Biochemist: Our target is the glycerol uptake operon antiterminator from Bacillota, possibly just one domain of it. Where does the 65-residue minibinder sit?

Target: MTKSKFLETLEISPINAAIKKEEDLNDLIGLDLSFVFVLSSDIIRLEDIVKKLQKQGKFPFVHTDMLTGMASNPILVDYFYKKFGNSCGILTTKNSIVEAAVRKDIRVVQRVFLIDSISVEVNIRSLKKNTPDAIEVMPGVIPKGIRFLKKEMKSIPIIAGGLVETKEEIMEALKAGGVGVSTTKKALWTL

Starting binder: NARKRLRLVMIKVLVPFNEQMRKIQRRIAAAGGGASGEELRAELERVRREDDRVEAEFKAAIAAL

Modelled complex:
Amino acid sequence: MTKSKFLETLEISPINAAIKKEEDLNDLIGLDLSFVFVLSSDIIRLEDIVKKLQKQGKFPFVHTDMLTGMASNPILVDYFYKKFGNSCGILTTKNSIVEAAVRKDIRVVQRVFLIDSISVEVNIRSLKKNTPDAIEVMPGVIPKGIRFLKKEMKSIPIIAGGLVETKEEIMEALKAGGVGVSTTKKALWTL
Amino acid sequence: NARKRLRLVMIKVLVPFNEQMRKIQRRIAAAGGGASGEELRAELERVRREDDRVEAEFKAAIAAL
Repeated sequence: MTKSKFLETLEISPINAAIKKEEDLNDLIGLDLSFVFVLSSDIIRLEDIVKKLQKQGKFPFVHTDMLTGMASNPILVDYFYKKFGNSCGILTTKNSIVEAAVRKDIRVVQRVFLIDSISVEVNIRSLKKNTPDAIEVMPGVIPKGIRFLKKEMKSIPIIAGGLVETKEEIMEALKAGGVGVSTTKKALWTL
Repeated sequence: NARKRLRLVMIKVLVPFNEQMRKIQRRIAAAGGGASGEELRAELERVRREDDRVEAEFKAAIAAL
């Protein structure tokens, strides 16, 4: 998927599924969702999980920090490029992986944790230096944090992730300037 | 992409209902019990029913695509 196609699709994708277990793939069948965040996986199951999602017409983002059996360093981007081409994206907290993914034109979403004001400032500086295709802000239920990031990072889509469990929380994230949410709550996948 | 766009429109239309319900909820919390709280709860229920009706209409339209 190209960056422009990703951005176009993301703007019409206010709800994105996040899955913790491979068995959750069955609950996605037939749902009109564009993106799925694979929050944990391993090197043995990775290819089959990605293939199953692609067969459902969905674009996976694999959380590479939580990929058992693979070192979380920039070489993994070359592996993803060789294995999947542009058919699988990367979800990561790591700046070095974002930088490598941007260089390879691999879709990359960076997870950013809103812990305190100092860490937020450091995160903004890093995001301006190595800009991902989108930001997943964690937790996704702090509208002030979303508004602040949107103001500081005007050109980058913000996905509200973590603890998004209700329709109200989705609405508040969008009002705050988020492009959408990511949620493990299956009831929200059909909203 | 017609379904995705219509779902996005639905969600955007529902945002003002959410805001209205939150404002009423804050007024209920400030009022506590009593007659003014009862009137606010009735208003909240009317807004909830309209939100549900609008969502159902959009979902029927999406399903028809």

Structural biologist: Its first helix lies across the target's nonpolar Ile12, Pro14, Ile15 and Met171, with Asp32 at one end and Glu168, Glu172 and Lys175 at the other. Its second helix reaches target Lys167 and Leu191. All structures and outcomes here are computed, not measured.

Biochemist: Binder Gln25, in the first helix, has no steady target contact. Does the Gln25 to Lys mutant hold on more tightly?

Structural biologist: Yes, by prediction. Lys25 forms a salt bridge with target Glu168, so positive charge probably suits this acidic patch. This becomes the incumbent, the design we build on.

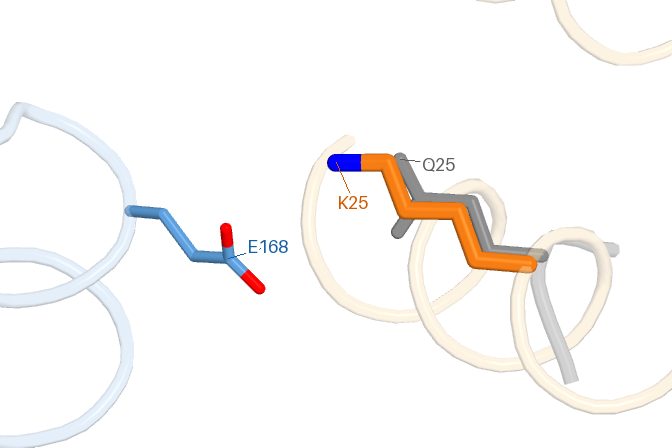
Gln25 to Lys beside target Glu168, with the old side chain gray, the new orange and target residues blue. Dashes in these pictures mark polar contacts in a single prediction; only those that persist from model to model count as bonds in the text.

Biochemist: Binder Glu55, in the second helix, pairs with target Lys167. Will binding be weaker after Glu55 to Leu?

Structural biologist: Yes, the model has it weaker. Leucine rests against target Leu191, which apparently cannot replace the salt bridge. Glu55 stays.

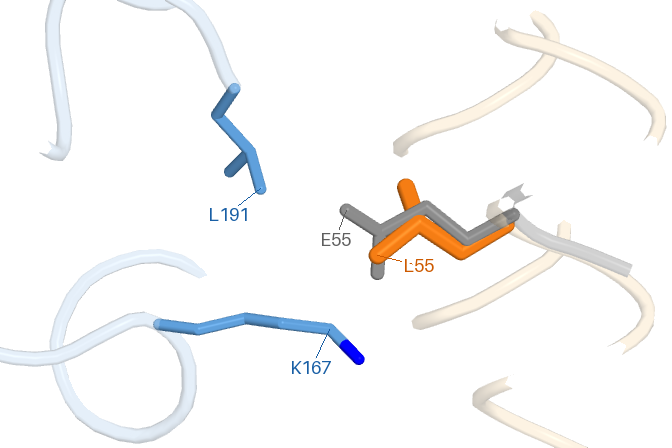
Glu55 to Leu, with target Lys167 and Leu191.

Biochemist: Binder Arg3 grazes target Asp32, while neighboring Lys4 touches target Ile12 and Asp32 and hydrogen-bonds to Ser34. Which way would Arg3 to Ala plus Lys4 to Asp move binding?

Structural biologist: Sharply downward in the prediction, with no reliable placement of the binder. Removing positive charges and adding an acid near Asp32 may cause repulsion, though neither mutation is isolated.

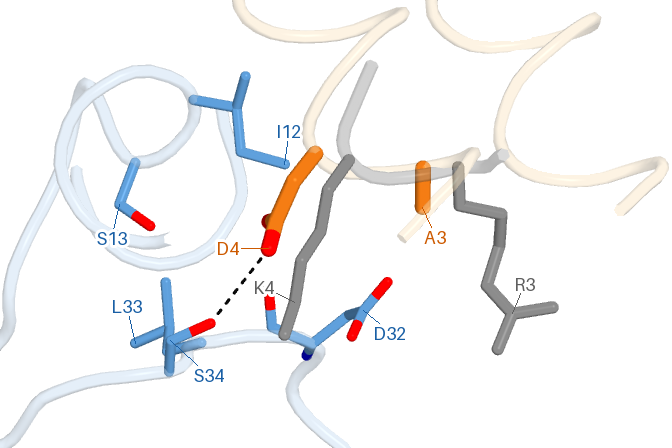
Arg3 to Ala and Lys4 to Asp, with target Ile12, Asp32 and Ser34.

Biochemist: Binder Lys25 pairs with target Glu168. How does Lys25 to His change affinity?

Structural biologist: It lowers predicted affinity. Histidine, shorter and mostly neutral, makes no lasting contact, and binder Arg22 also loses its bridge to Glu168. Poorer charge pairing is the likely cause.

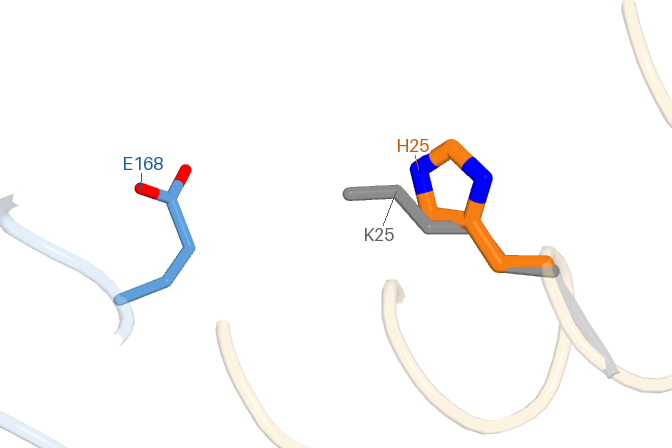
Lys25 to His, with target Glu168.

Biochemist: In the binder's first helix, Val9 has no stable contact and Glu19 bridges to target Lys175. Does Val9 to Glu with Glu19 to Asp tighten the grip?

Structural biologist: Seemingly yes, as modelled, and both enter the incumbent. Glu9 stays free. Asp19 keeps the bridge and lies against Lys175, despite nearing target Glu172, while binder Asn18 gains a hydrogen bond to Glu172. The shorter acid may fit better, but the credit cannot be assigned.

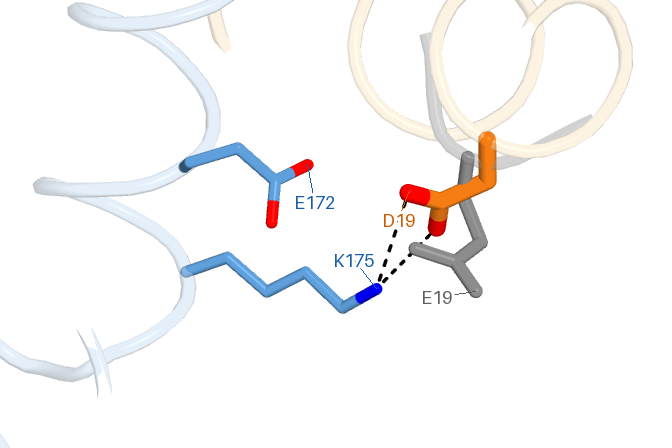
Glu19 to Asp, with target Glu172 and Lys175.

Biochemist: Binder Lys59, in the second helix, only brushes target Thr190 and Leu191. Will the target be held less tightly after Lys59 to Leu?

Structural biologist: Yes, far less tightly, the prediction says. Leucine finds no steady partner, and binder Lys4 loses its bridge to target Asp32. Perhaps lysine's charge suits the end of the target chain, but such light contact hardly explains so large a loss.

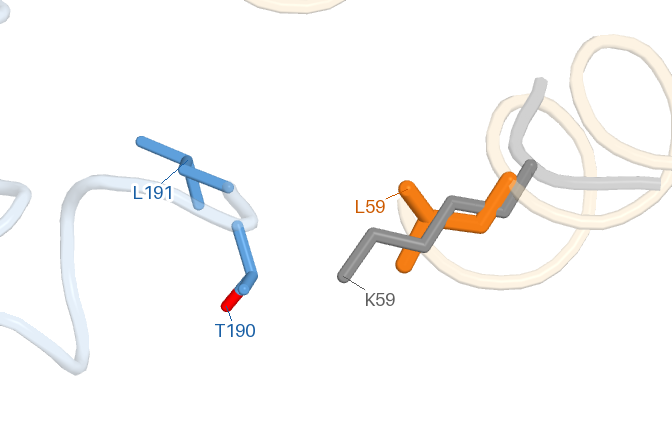
Lys59 to Leu, with target Thr190 and Leu191.

Biochemist: Binder Asn18 touches target Glu168 and Met171 and hydrogen-bonds to Glu172; binder Arg22 bridges both glutamates. Where would Asn18 to Lys with Arg22 to Asp take binding?

Structural biologist: Computed binding falls steeply. Lys18 bridges to Glu172, but Asp22 gives up arginine's bridges and puts negative charge beside that same glutamate. That plausibly outweighs the gain, although the effects are entangled.

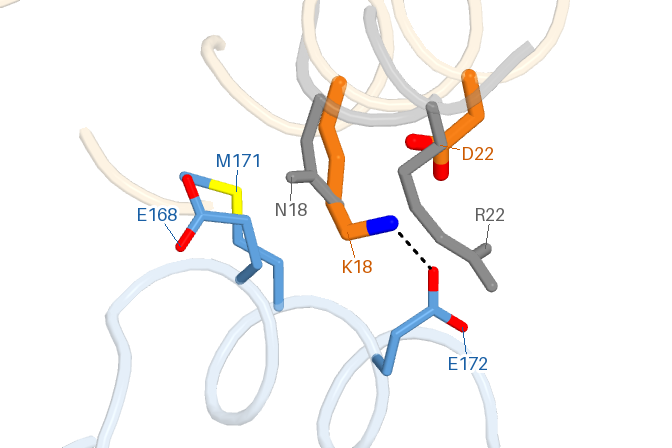
Asn18 to Lys and Arg22 to Asp, with target Glu168, Met171 and Glu172.

Biochemist: Binder Phe58, in the second helix, has no regular target partner. What does Phe58 to Tyr do to affinity?

Structural biologist: Expected affinity is about unchanged. Tyrosine finds no partner either, so its hydroxyl presumably adds little. Phe58 stays.

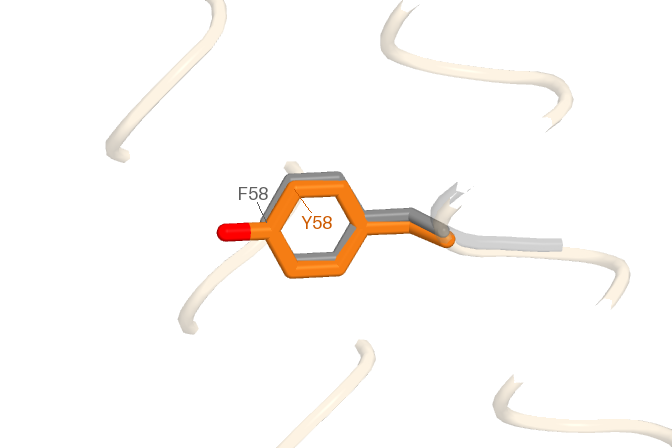
Phe58 to Tyr, with no target residue close enough to draw.

Biochemist: Binder Asp19 pairs with target Lys175, and binder Arg22 with Glu168 and Glu172. Does the mutant combining Asp19 to Glu and Arg22 to Tyr hold tighter?

Structural biologist: Seemingly not; its modelled grip loosens. Glu19 keeps the Lys175 bridge, but Tyr22 merely skims Glu168. Losing arginine's charge is again a suspect, though reverting position 19 may contribute.

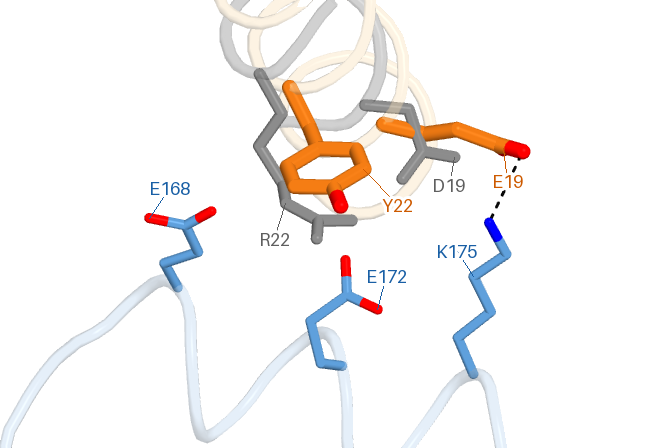
Asp19 to Glu and Arg22 to Tyr, with target Glu168, Glu172 and Lys175.

Biochemist: Binder Leu8, in the first helix, sits against target Pro14. Will Leu8 to Arg weaken binding?

Structural biologist: Yes, that is the prediction. Arginine still touches Pro14 and adds a hydrogen bond to the backbone of target Glu11, but this greasy patch probably prefers leucine to a charged group.

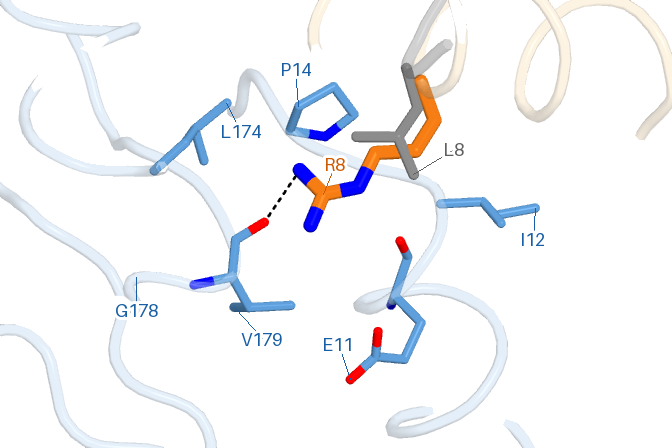
Leu8 to Arg, with target Glu11, Ile12, Pro14 and Leu174.

Biochemist: Binder Phe17, also in the first helix, makes no sustained target contact. In what direction, if any, would Phe17 to Leu move binding?

Structural biologist: Upward, as computed, so it joins the incumbent. Leu17 makes none either, but binder Arg7 gains a hydrogen bond to the backbone of target Trp189, and binder Leu8 and Ile11 regain contact with target Ile12 and Met171, respectively. The helix may settle differently, an indirect effect.

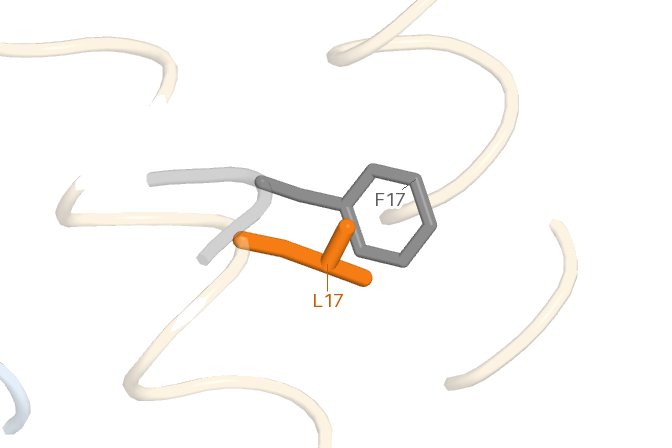
Phe17 to Leu, with no target residue near enough to show.

Biochemist: Binder Arg7 now hydrogen-bonds to the backbone of target Trp189 and Leu191. How does Arg7 to Phe change affinity?

Structural biologist: Predicted affinity drops greatly, and no trustworthy bound arrangement emerges. A phenyl ring cannot donate those hydrogen bonds, which likely anchor the helix.

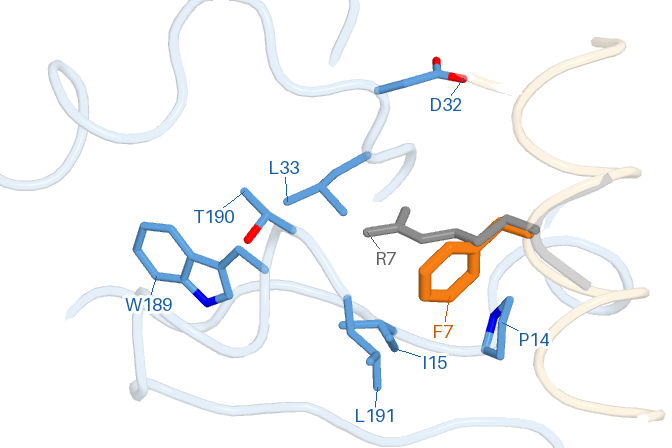
Arg7 to Phe, laid onto the earlier design's pose, with target Trp189, Thr190 and Leu191.

Biochemist: Gly34, in the binder's loop, lacks a steady target contact. Does the Gly34 to Pro mutant grip harder?

Structural biologist: Seemingly not; its computed grip stays similar. Proline also stays off the target, and the loop appears to tolerate it. Gly34 remains.

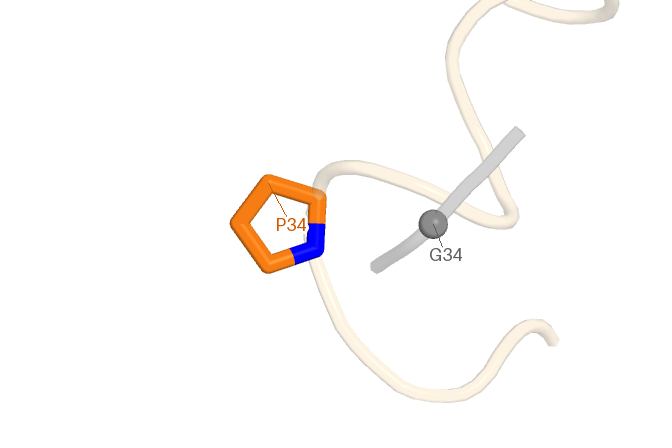
Gly34 to Pro, with the old binder laid onto the new pose and no target residue nearby.

Biochemist: Binder Leu14, midway along the first helix, leans on target Met171. Will the hold be looser after Leu14 to Tyr?

Structural biologist: Yes, much looser in the model. Tyrosine reaches target Lys167 and Leu191 as well as Met171, but binder Glu55 loses its bridge to Lys167, and binder Lys59 leaves Leu191. The larger ring probably crowds out useful partners.

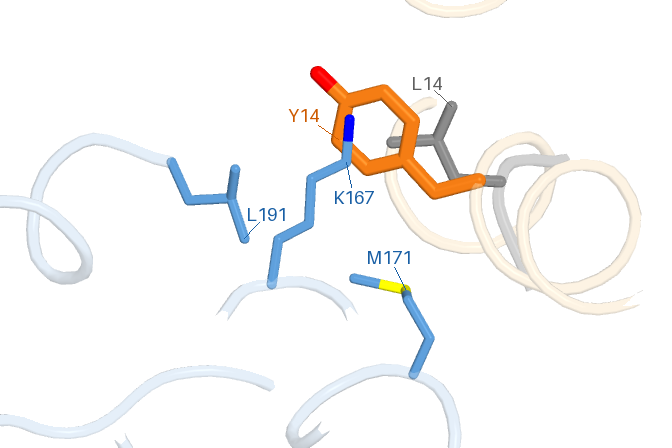
Leu14 to Tyr, with target Lys167, Met171 and Leu191.

Biochemist: Binder Asp19 lies against target Lys175 in a salt bridge. Which way would Asp19 to Met shift binding?

Structural biologist: Far downward, by prediction, leaving no dependable pose. Both aspartate and glutamate make that bridge, so losing the negative charge is the likely problem.

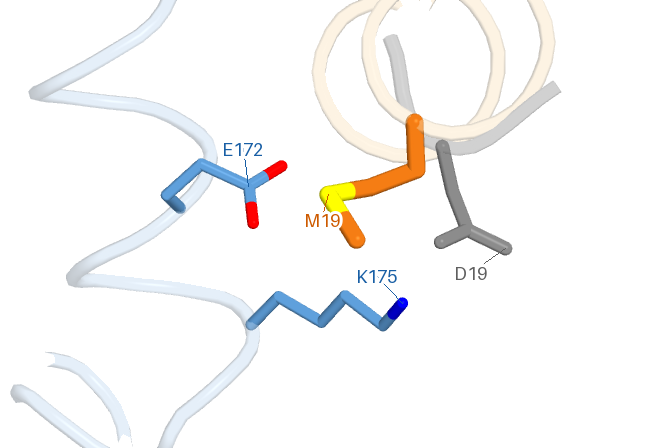
Asp19 to Met, laid onto the earlier design's pose, with target Glu172 and Lys175.

Biochemist: Binder Ala61, late in the second helix, has no consistent target contact. How does Ala61 to Arg affect affinity?

Structural biologist: Modelled affinity stays about level, presumably because arginine engages nothing on the target either. Ala61 stays.

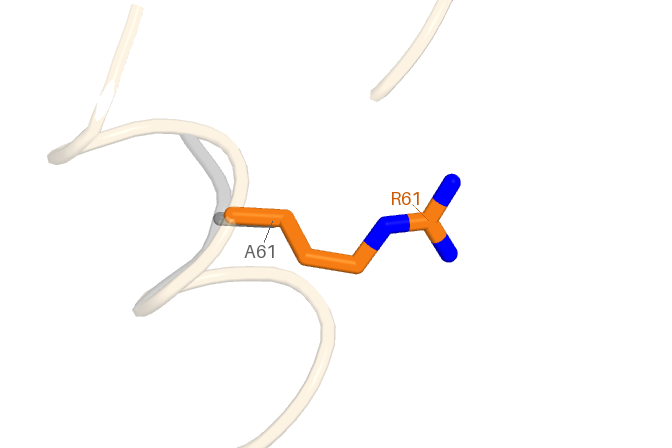
Ala61 to Arg, with no target residue within drawing range.

Biochemist: Binder Glu38, early in that helix, also lacks a target partner. Does the Glu38 to Ser mutant hold more tightly?

Structural biologist: Seemingly not; the predicted hold is similar. Serine is likewise unengaged, suggesting this charge matters little. Glu38 stays.

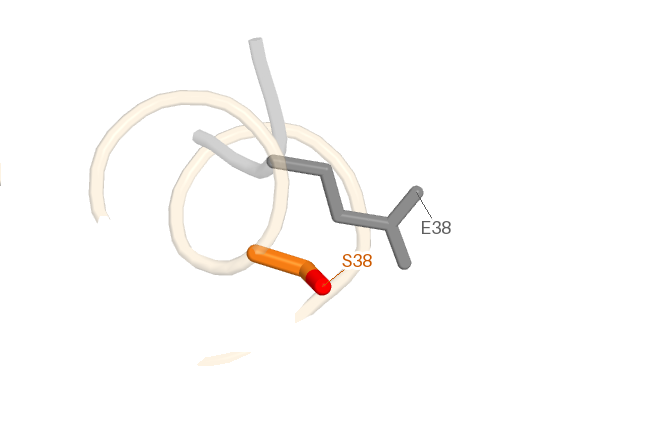
Glu38 to Ser, with no target residue close by.

Biochemist: Which design is best overall?

Structural biologist: The incumbent carrying Val9 to Glu, Phe17 to Leu, Glu19 to Asp and Gln25 to Lys. It is predicted to bind far better than the start, with a confidently modelled interface.

Its sequence: NARKRLRLEMIKVLVPLNDQMRKIKRRIAAAGGGASGEELRAELERVRREDDRVEAEFKAAIAAL

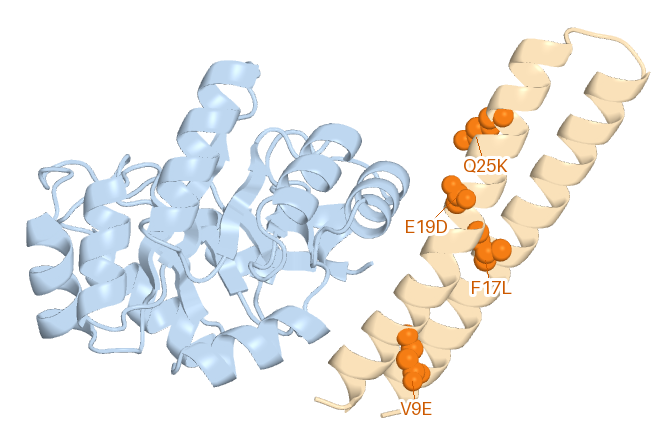
The final complex, with the target pale blue, the binder pale orange and side chains that differ from the start as orange spheres.

Biochemist: So what does this target want from a binder?

Structural biologist: The predictions favor an aliphatic strip at binder positions 8, 11, 14 and 15 over the target's Ile12, Pro14, Ile15 and Met171, with binder Arg7 donating hydrogen bonds to the target's terminal backbone. Around that, they favor complementary binder charges: Lys4 by target Asp32, Arg22 by Glu168 and Glu172, Asp19 by Lys175, and Asp51 and Glu55 by Lys167. Binder positions 11, 15 and 51 are judged on contacts alone, and 4 and 22 change only in double mutants.

They also favor binder Lys59, Leu17 despite its lack of direct contact, and Lys25, although its bridge is not a steady feature of the final interface. They disfavor acids facing the target's acids, nonpolar replacements for charged partners, arginine at position 8 and a bulky ring at 14, even where the new side chain touches more of the target.